Engineer: The target is a DUF4440 domain-containing protein from Lactiplantibacillus.

Target sequence: MTNKDVLALYRTYNQAMAARDVVTLNHLLTPSFTLTHMTGYQQSRAEWLSQIKDGTMGYQASKEHHVTIDQIDTAHWHLVGQNLVTASVYGGAVQDWPLTSEMQLAVVNGQLQILTAVVTTY

Starting nanobody, numbered sequentially along the chain: QVQLQESGGGLVQAGGSLRLSCAASGTIYNIIVMGWYRQAPGKERELVAGIDFFGRADYADSVKGRFTISRDNAKNTVYLQMNSLKPEDTAVYYCAVGTSLRGPGTYDYDYWGQGTQVTVSS

A model of the two together, with the target as the first chain:
């Protein structure tokens, strides 16, 4: 696994999120995955994917601006991605959100997966 | 620029209820947090309740269990349901909104309403 593999996974993650493809997202995320929103609200994998499916987290598009990848060891990576995300969130109007996603990634049972995502604005 | 309009204040007997509303208008992108502050004569302005875009609420200890904050993201409106009112709740209540965070879980309020008087008689 290389930084190229990690970048490809990050791009698949954003494409799946924008397409509301929860089946693909489920395979990219560890069972204990959490996403922490900019306000400190933390969602489990199940809660986040359920809200994508029902449109509460109503993602529509994601445009990549910048990505930094650091390999921590042979099986662990830290990624910071900046994407402009178009979404309707919790019944709000569709807006463009300039989001920084800070991710921990690992190889688990031979598969690269996302352990955590912490989201802020840029 | 964000414009805030409070309503729902007034005079009520102790033990009674009031519901405050505050609608935000203007340039309303990225209203991340909405909240209510109050100021009694001779006292510092204090946070009563805050709510983030995901519906997570936080309360001052003095109102916990009696007040409920909520928001409608489609209407950019925040509400404060005030039950079991006490004379100590008498104050000017200010709506506030924030478009940025100072850090994880830390709210900054950038725009303020003009306030609505709540008077609780004994």
């Amino acid at each position: 696994m290389t930084n190229k593999d990690v970048l490809a996974l990050y791009r698949t993650y954003n494409q799946a999120m924008a397409a509301r493809d929860v089946v693909t997202l489920n395979h990219l995320l560890t069972p204990s995955f959490t996403l922490t929103h900019m306000t400190g609200y933390q969602q489990s994998r199940a809660e986040w994917l359920s809200q994508i499916k029902d449109g509460t987290m109503g993602y529509q598009a994601s445009k990549e601006h910048h990505v930094t990848i650091d390999q921590i060891d042979t099986a662990h990576w830290h990624l910071v991605g900046q994407n402009l995300v178009t979404a309707s969130v919790y019944g709000g109007a569709v807006q463009d959100w300039p989001l920084t996603s800070e991710m921990q990634l690992a190889v688990v049972n031979g598969q690269l997966q996302i352990l955590t995502a912490v989201v802020t604005t840029y | 620029q964000v414009q805030l309009q409070e309503s729902g204040g007034g005079l009520v007997q102790a033990g009674g209820s009031l519901r405050l509303s505050c609608a935000a208008s203007g340039t309303i992108y990225n209203i991340i947090v909405m909240g209510w502050y109050r100021q009694a004569p001779g006292k510092e302005r204090e946070l009563v309740a805050g709510i983030d875009f995901f519906g997570r609420a936080d309360y001052a200890d003095s109102v916990k269990g009696r007040f409920t904050i909520s928001r409608d993201n489609a209407k950019n409106t925040v509400y404060l349901q005030m039950n079991s009112l006490k004379p100590e709740d008498t104050a000017v209540y200010y709506c506030a909104v924030g478009t940025s965070l100072r850090g994880p879980g830390t709210y900054d309020y950038d725009y303020w309403g003009q306030g609505t008087q709540v008077t609780v008689s004994s």

Analyst: Every structure and every change in binding here is a computed prediction, not a measurement.

Engineer: The first design is G105A, in the binder's CDR3. Gly105 only brushes the target's Met38 and Thr39. What does adding a methyl group do?

Analyst: Predicted affinity is essentially unchanged. Ala105 makes no lasting contact with the target, so the methyl seems to have little to contribute. The starting nanobody remains the current lead.

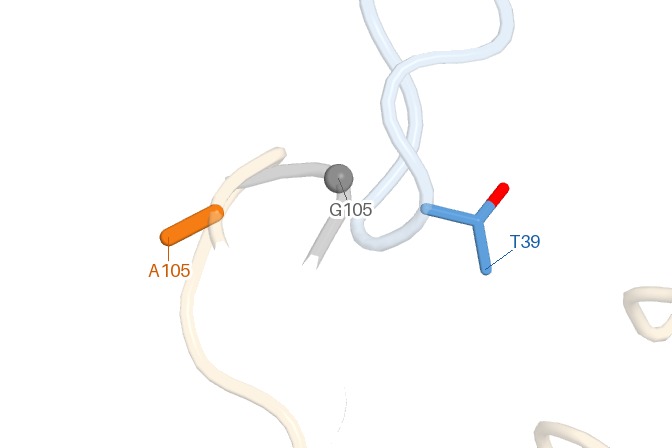
G105A is shown near target Thr39, with the old side chain gray, the new one orange and the target's residues blue. Throughout, dashed lines are the polar contacts of just the one model drawn; the text counts only contacts that most of the models share.

Engineer: What about G105S, putting a hydroxyl near those same target residues?

Analyst: Affinity is again expected to stay about level. Ser105 forms a hydrogen bond with target Thr39, but it runs backbone to backbone, without using the hydroxyl, and brings no evident benefit. The glycine stays.

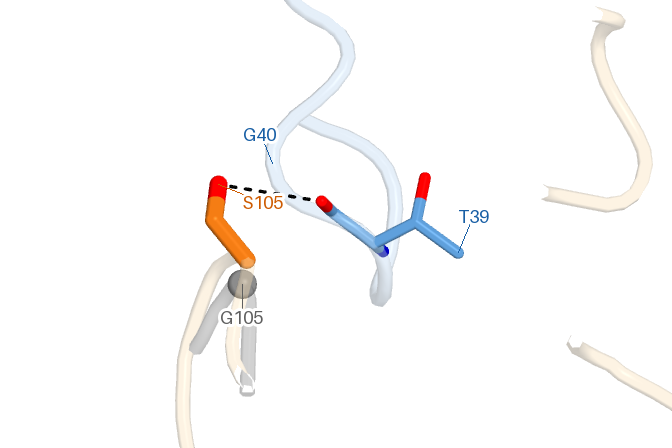
G105S is shown with target Thr39 and Gly40.

Engineer: In CDR2, Phe53 rests against the target's Val89 and Trp97. How does F53A fare?

Analyst: It is predicted to weaken binding greatly, and the nanobody can no longer be placed reliably on the target. A methyl group probably cannot cover the hydrophobic surface that the ring buried.

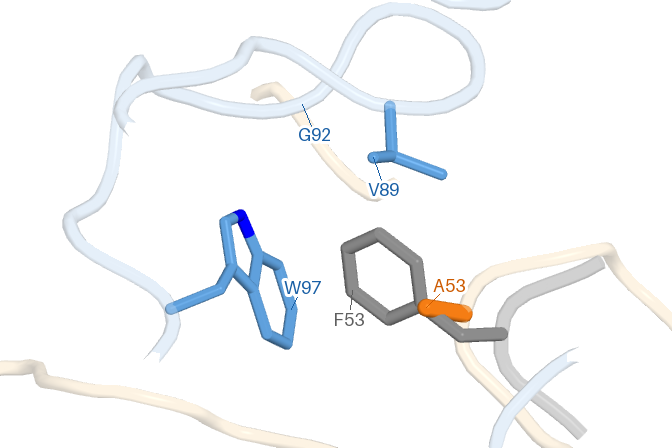
F53A is shown with target Val89, Gly92 and Trp97.

Engineer: Tyr107 in CDR3 just grazes target Thr39. What happens with Y107W?

Analyst: Predicted affinity increases, and this design becomes the current lead. Trp107 lies against Thr39 and hydrogen-bonds to its backbone. The larger indole, with its NH donor, likely reaches that loop better than tyrosine does. Elsewhere, binder Asn30 gains a hydrogen bond to the backbone of target Asp96, while binder Phe54 loses its packing against target Val89.

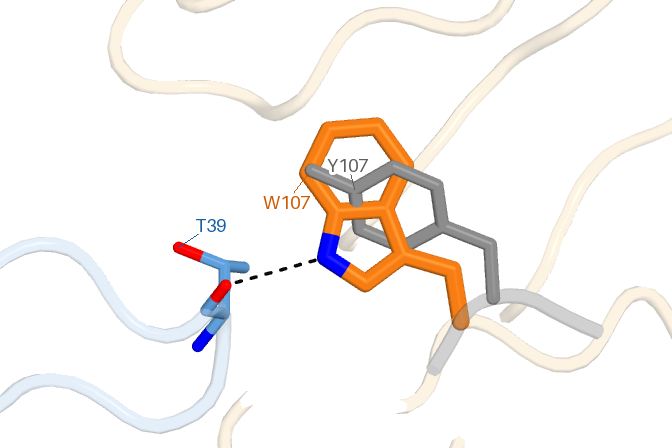
Y107W is shown beside target Thr39.

Engineer: With Trp107 carried forward, the next design combines D52S and R56K in CDR2. Asp52 contacts and hydrogen-bonds to target Thr39, and Arg56 leans on target Tyr41.

Analyst: Together they are expected to reduce affinity sharply, and no dependable bound arrangement emerges. Serine may be too short to keep the hydrogen bond, and lysine lacks the flat guanidinium group that suits an aromatic neighbor. Either substitution, or both, could be responsible.

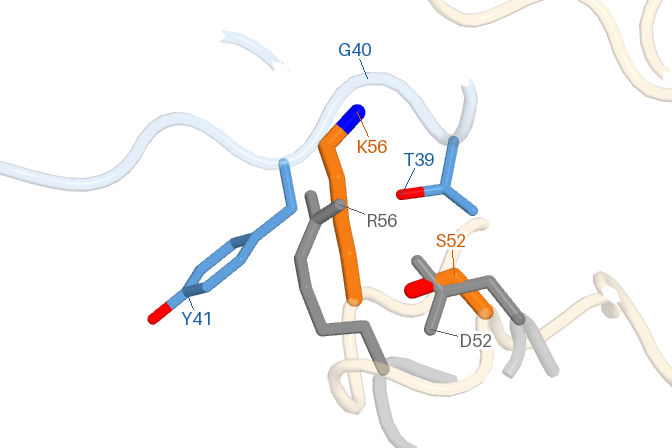
D52S and R56K are shown with target Thr39, Gly40 and Tyr41.

Engineer: In the current lead, Phe54 of CDR2 nestles among the target's His37, Tyr41, Met57 and Tyr90. What does F54P do?

Analyst: Predicted affinity decreases steeply, with the complex too uncertain to show new contacts. Proline probably leaves that largely aromatic cluster unfilled, and its constrained backbone may also distort the loop.

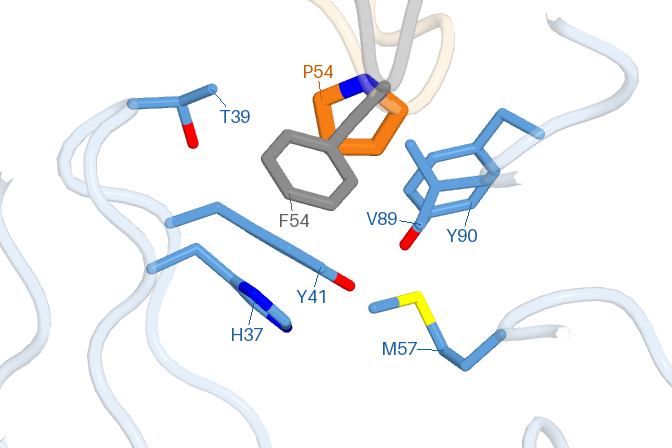
F54P is shown among target His37, Thr39, Tyr41, Met57, Val89 and Tyr90.

Engineer: How about I32W with F53V? Ile32 in CDR1 sits against target Met38, and Phe53 against target Val89 and Trp97.

Analyst: The pair is predicted to weaken binding severely, leaving no trustworthy placement. Tryptophan might crowd Met38, while valine might fall short of the surface that phenylalanine covers. This design cannot separate those effects.

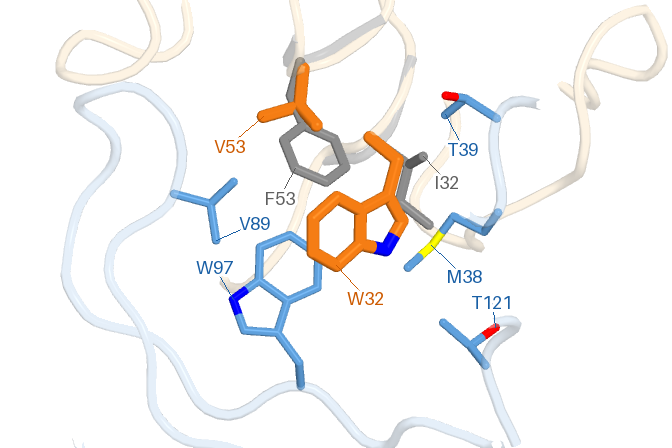
I32W and F53V are overlaid on the earlier design's pose, with target Met38, Thr39, Val89, Trp97 and Thr121.

Engineer: And I32A alone, shortening the side chain that meets target Met38?

Analyst: Predicted affinity decreases by a wide margin, and the binding geometry becomes uncertain. Here the loss belongs to position 32. Isoleucine's branched hydrocarbon likely gives the methionine a close nonpolar partner that alanine is too small to replace.

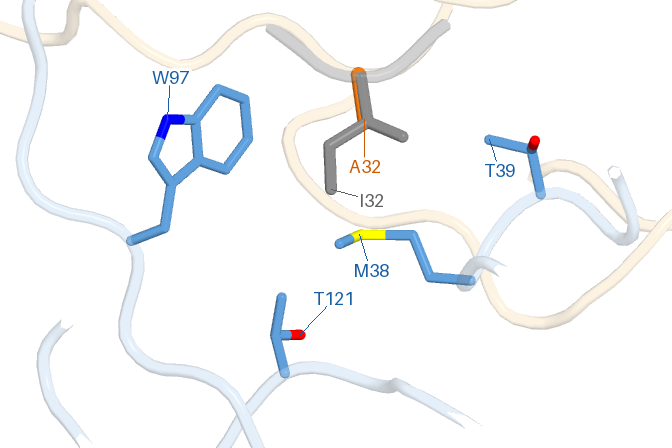
I32A is overlaid on the earlier design's pose, with target Met38, Thr39, Trp97 and Thr121.

Engineer: Its CDR1 neighbor, Val33, has only a glancing contact with target Thr39. What comes of V33N?

Analyst: It is expected to reduce affinity greatly, with no convincing model of the complex. So light a contact does not explain this. Valine may support the nanobody's own structure in a way that polar asparagine cannot.

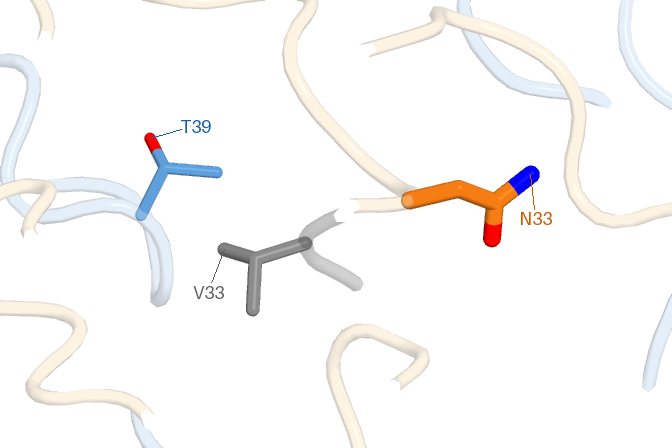
V33N is shown near target Thr39.

Engineer: Next is W107G in CDR3, where the tryptophan lies against target Thr39 and bonds to its backbone.

Analyst: That is predicted to weaken binding markedly, and the nanobody's position is left unresolved. Glycine offers neither the ring surface nor the side-chain donor. Taken with the tyrosine comparison, this suggests that the indole's reach matters, and the current lead keeps Trp107.

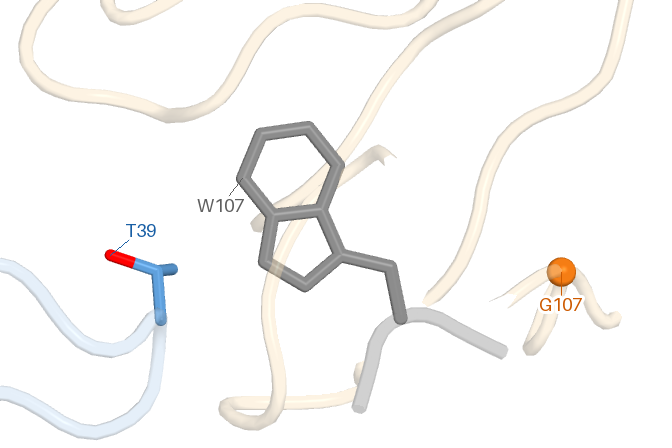
W107G is overlaid on the earlier design's pose, beside target Thr39.

Engineer: Pro104 in CDR3 skims the target's Thr36, His37, Met38, Gly40, Val118 and Thr120. What does P104M change?

Analyst: Predicted affinity holds about steady, so the proline stays. Met104 does fit more closely against Thr36, His37, Met38 and Val118, and binder Phe54 regains target Val89. However, binder Asn30 loses its hydrogen bond to target Asp96. That loss, or the cost of ordering a more flexible residue, may offset the added packing.

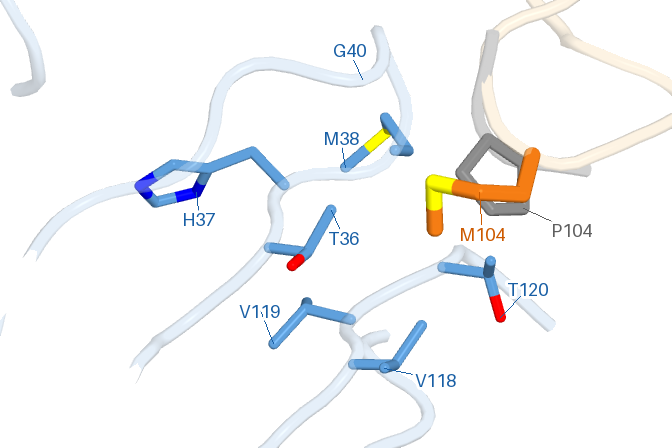
P104M is shown with target Thr36, His37, Met38, Gly40, Val118, Val119 and Thr120.

Engineer: Back in CDR2, what about F53P, replacing the ring that meets target Val89 and Trp97?

Analyst: It is expected to reduce affinity substantially. Pro53 makes only faint contact with target Thr39, Val89 and Tyr90. Binder Asn30 also loses both its bond to target Asp96 and its packing against Trp97. Like alanine, proline seems too short for this patch, and the disturbance appears to spread to CDR1.

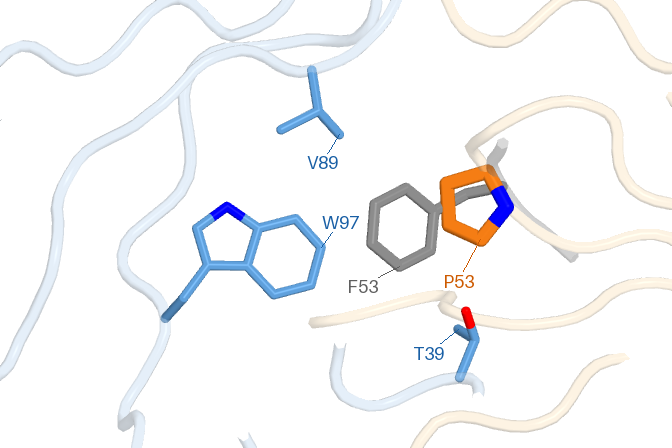
F53P is shown with target Thr39, Val89 and Trp97.

Engineer: Another design pairs R56G in CDR2 with G105I in CDR3. Arg56 rests on target Tyr41, while Gly105 lightly contacts target Met38, Thr39 and Gly40.

Analyst: Predicted affinity decreases sharply, and no new contacts can be assigned with confidence. Glycine removes the side chain that met Tyr41, and isoleucine may be too bulky where alanine and serine are tolerated. Neither is tried alone, so the cause stays open. The current lead still carries only Y107W.

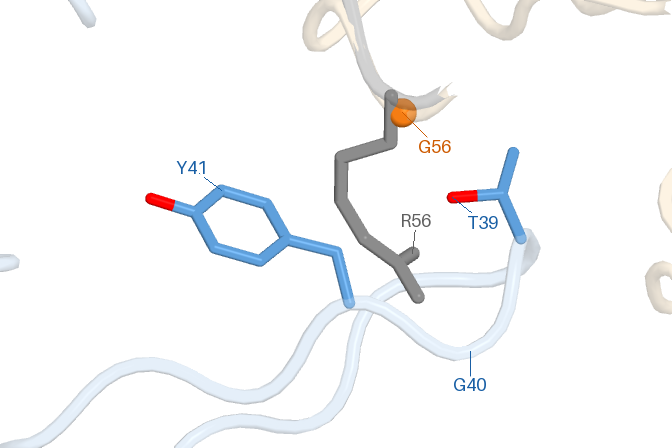
R56G is overlaid on the earlier design's pose, with target Thr39, Gly40 and Tyr41.

Engineer: Gly103 in CDR3 is in marginal contact with target Met38 and Thr120. How does G103R do?

Analyst: It is predicted to strengthen binding and joins the current lead. Arg103 itself still only brushes those residues, and the new contacts come from its neighbors. Binder Ser100 hydrogen-bonds to target Thr121, and backbone-to-backbone bonds link binder Leu101 to Thr121 and binder Gly105 to target Met38. Replacing a flexible glycine may favor a loop shape that lines up these bonds.

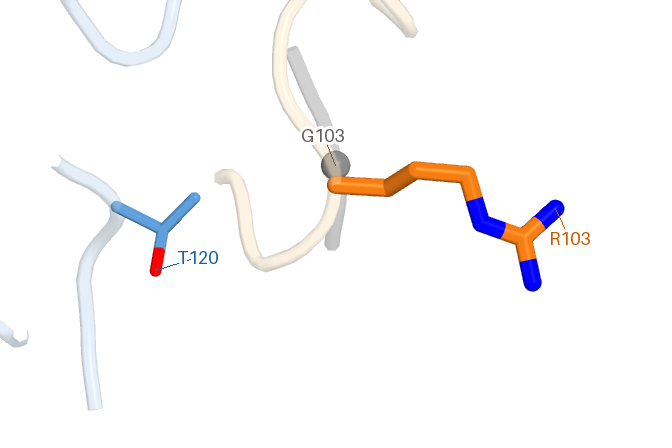
G103R is shown near target Thr120.

Engineer: On that background come F53L in CDR2 and S100N in CDR3. Phe53 covers target Val89 and Trp97, and Ser100 has that bond to target Thr121. What is the result?

Analyst: The combination is expected to enhance affinity, making it the current lead. Leu53 keeps the packing against Val89 and Trp97, Asn100 keeps the bond to Thr121, and the backbone of binder Tyr29 gains a hydrogen bond to target Gln95. Leucine apparently has the hydrophobic reach that alanine and proline lack, but the gain cannot be assigned to either substitution alone.

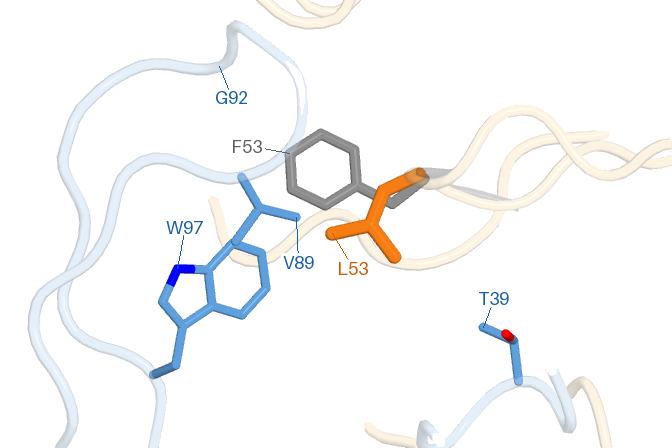
F53L is shown with target Thr39, Val89, Gly92 and Trp97.

Engineer: Which design is best overall?

Analyst: That one, carrying F53L, S100N, G103R and Y107W. Its predicted affinity is far higher than the starting nanobody's, and its interface is modelled with confidence.

Final sequence: QVQLQESGGGLVQAGGSLRLSCAASGTIYNIIVMGWYRQAPGKERELVAGIDLFGRADYADSVKGRFTISRDNAKNTVYLQMNSLKPEDTAVYYCAVGTNLRRPGTWDYDYWGQGTQVTVSS

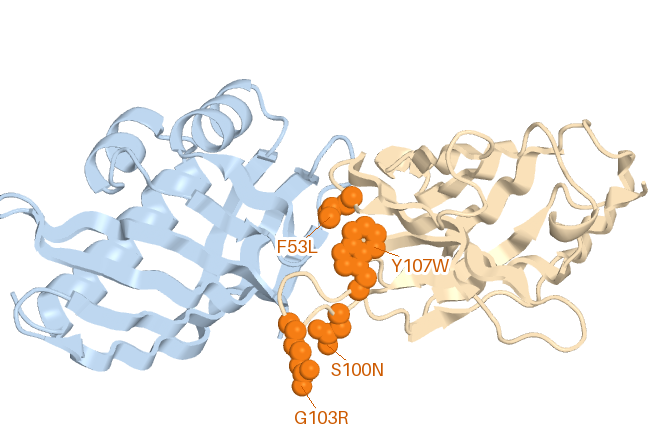
The whole final complex is shown with the target pale blue, the binder pale orange and the side chains that differ from the start as orange spheres.

Engineer: So what does this target want from a binder?

Analyst: The predictions favor surrounding the target's loop at Met38 and Thr39. The binder's Ile32 and Leu101 supply aliphatic packing there, while Asp52 and the large indole of Trp107 add hydrogen bonds to Thr39.

In CDR2, they favor a sizable hydrophobic side chain at position 53, leucine or phenylalanine, against target Val89 and Trp97. Beside it, aromatic Phe54 meets the target's His37, Tyr41, Met57, Val89 and Tyr90, and binder Arg56 both contacts and hydrogen-bonds to Tyr41.

Further hydrogen bonds join binder Tyr29 and Asn30 to target Gln95, Asn30 to target Asp96, and framework Asn73 to target Tyr90. In CDR3, arginine is favored over glycine at 103, possibly for loop shape, with a small polar side chain at 100 bonding to target Thr121.

The predictions argue against cutting back binder positions 32, 53 or 107 to very small residues, placing proline at 53 or 54, or putting asparagine at 33. They also disfavor D52S with R56K, I32W with F53V, and R56G with G105I, though only as pairs. Alanine or serine at 105 and methionine at 104 are tolerated, but bring no predicted gain in affinity.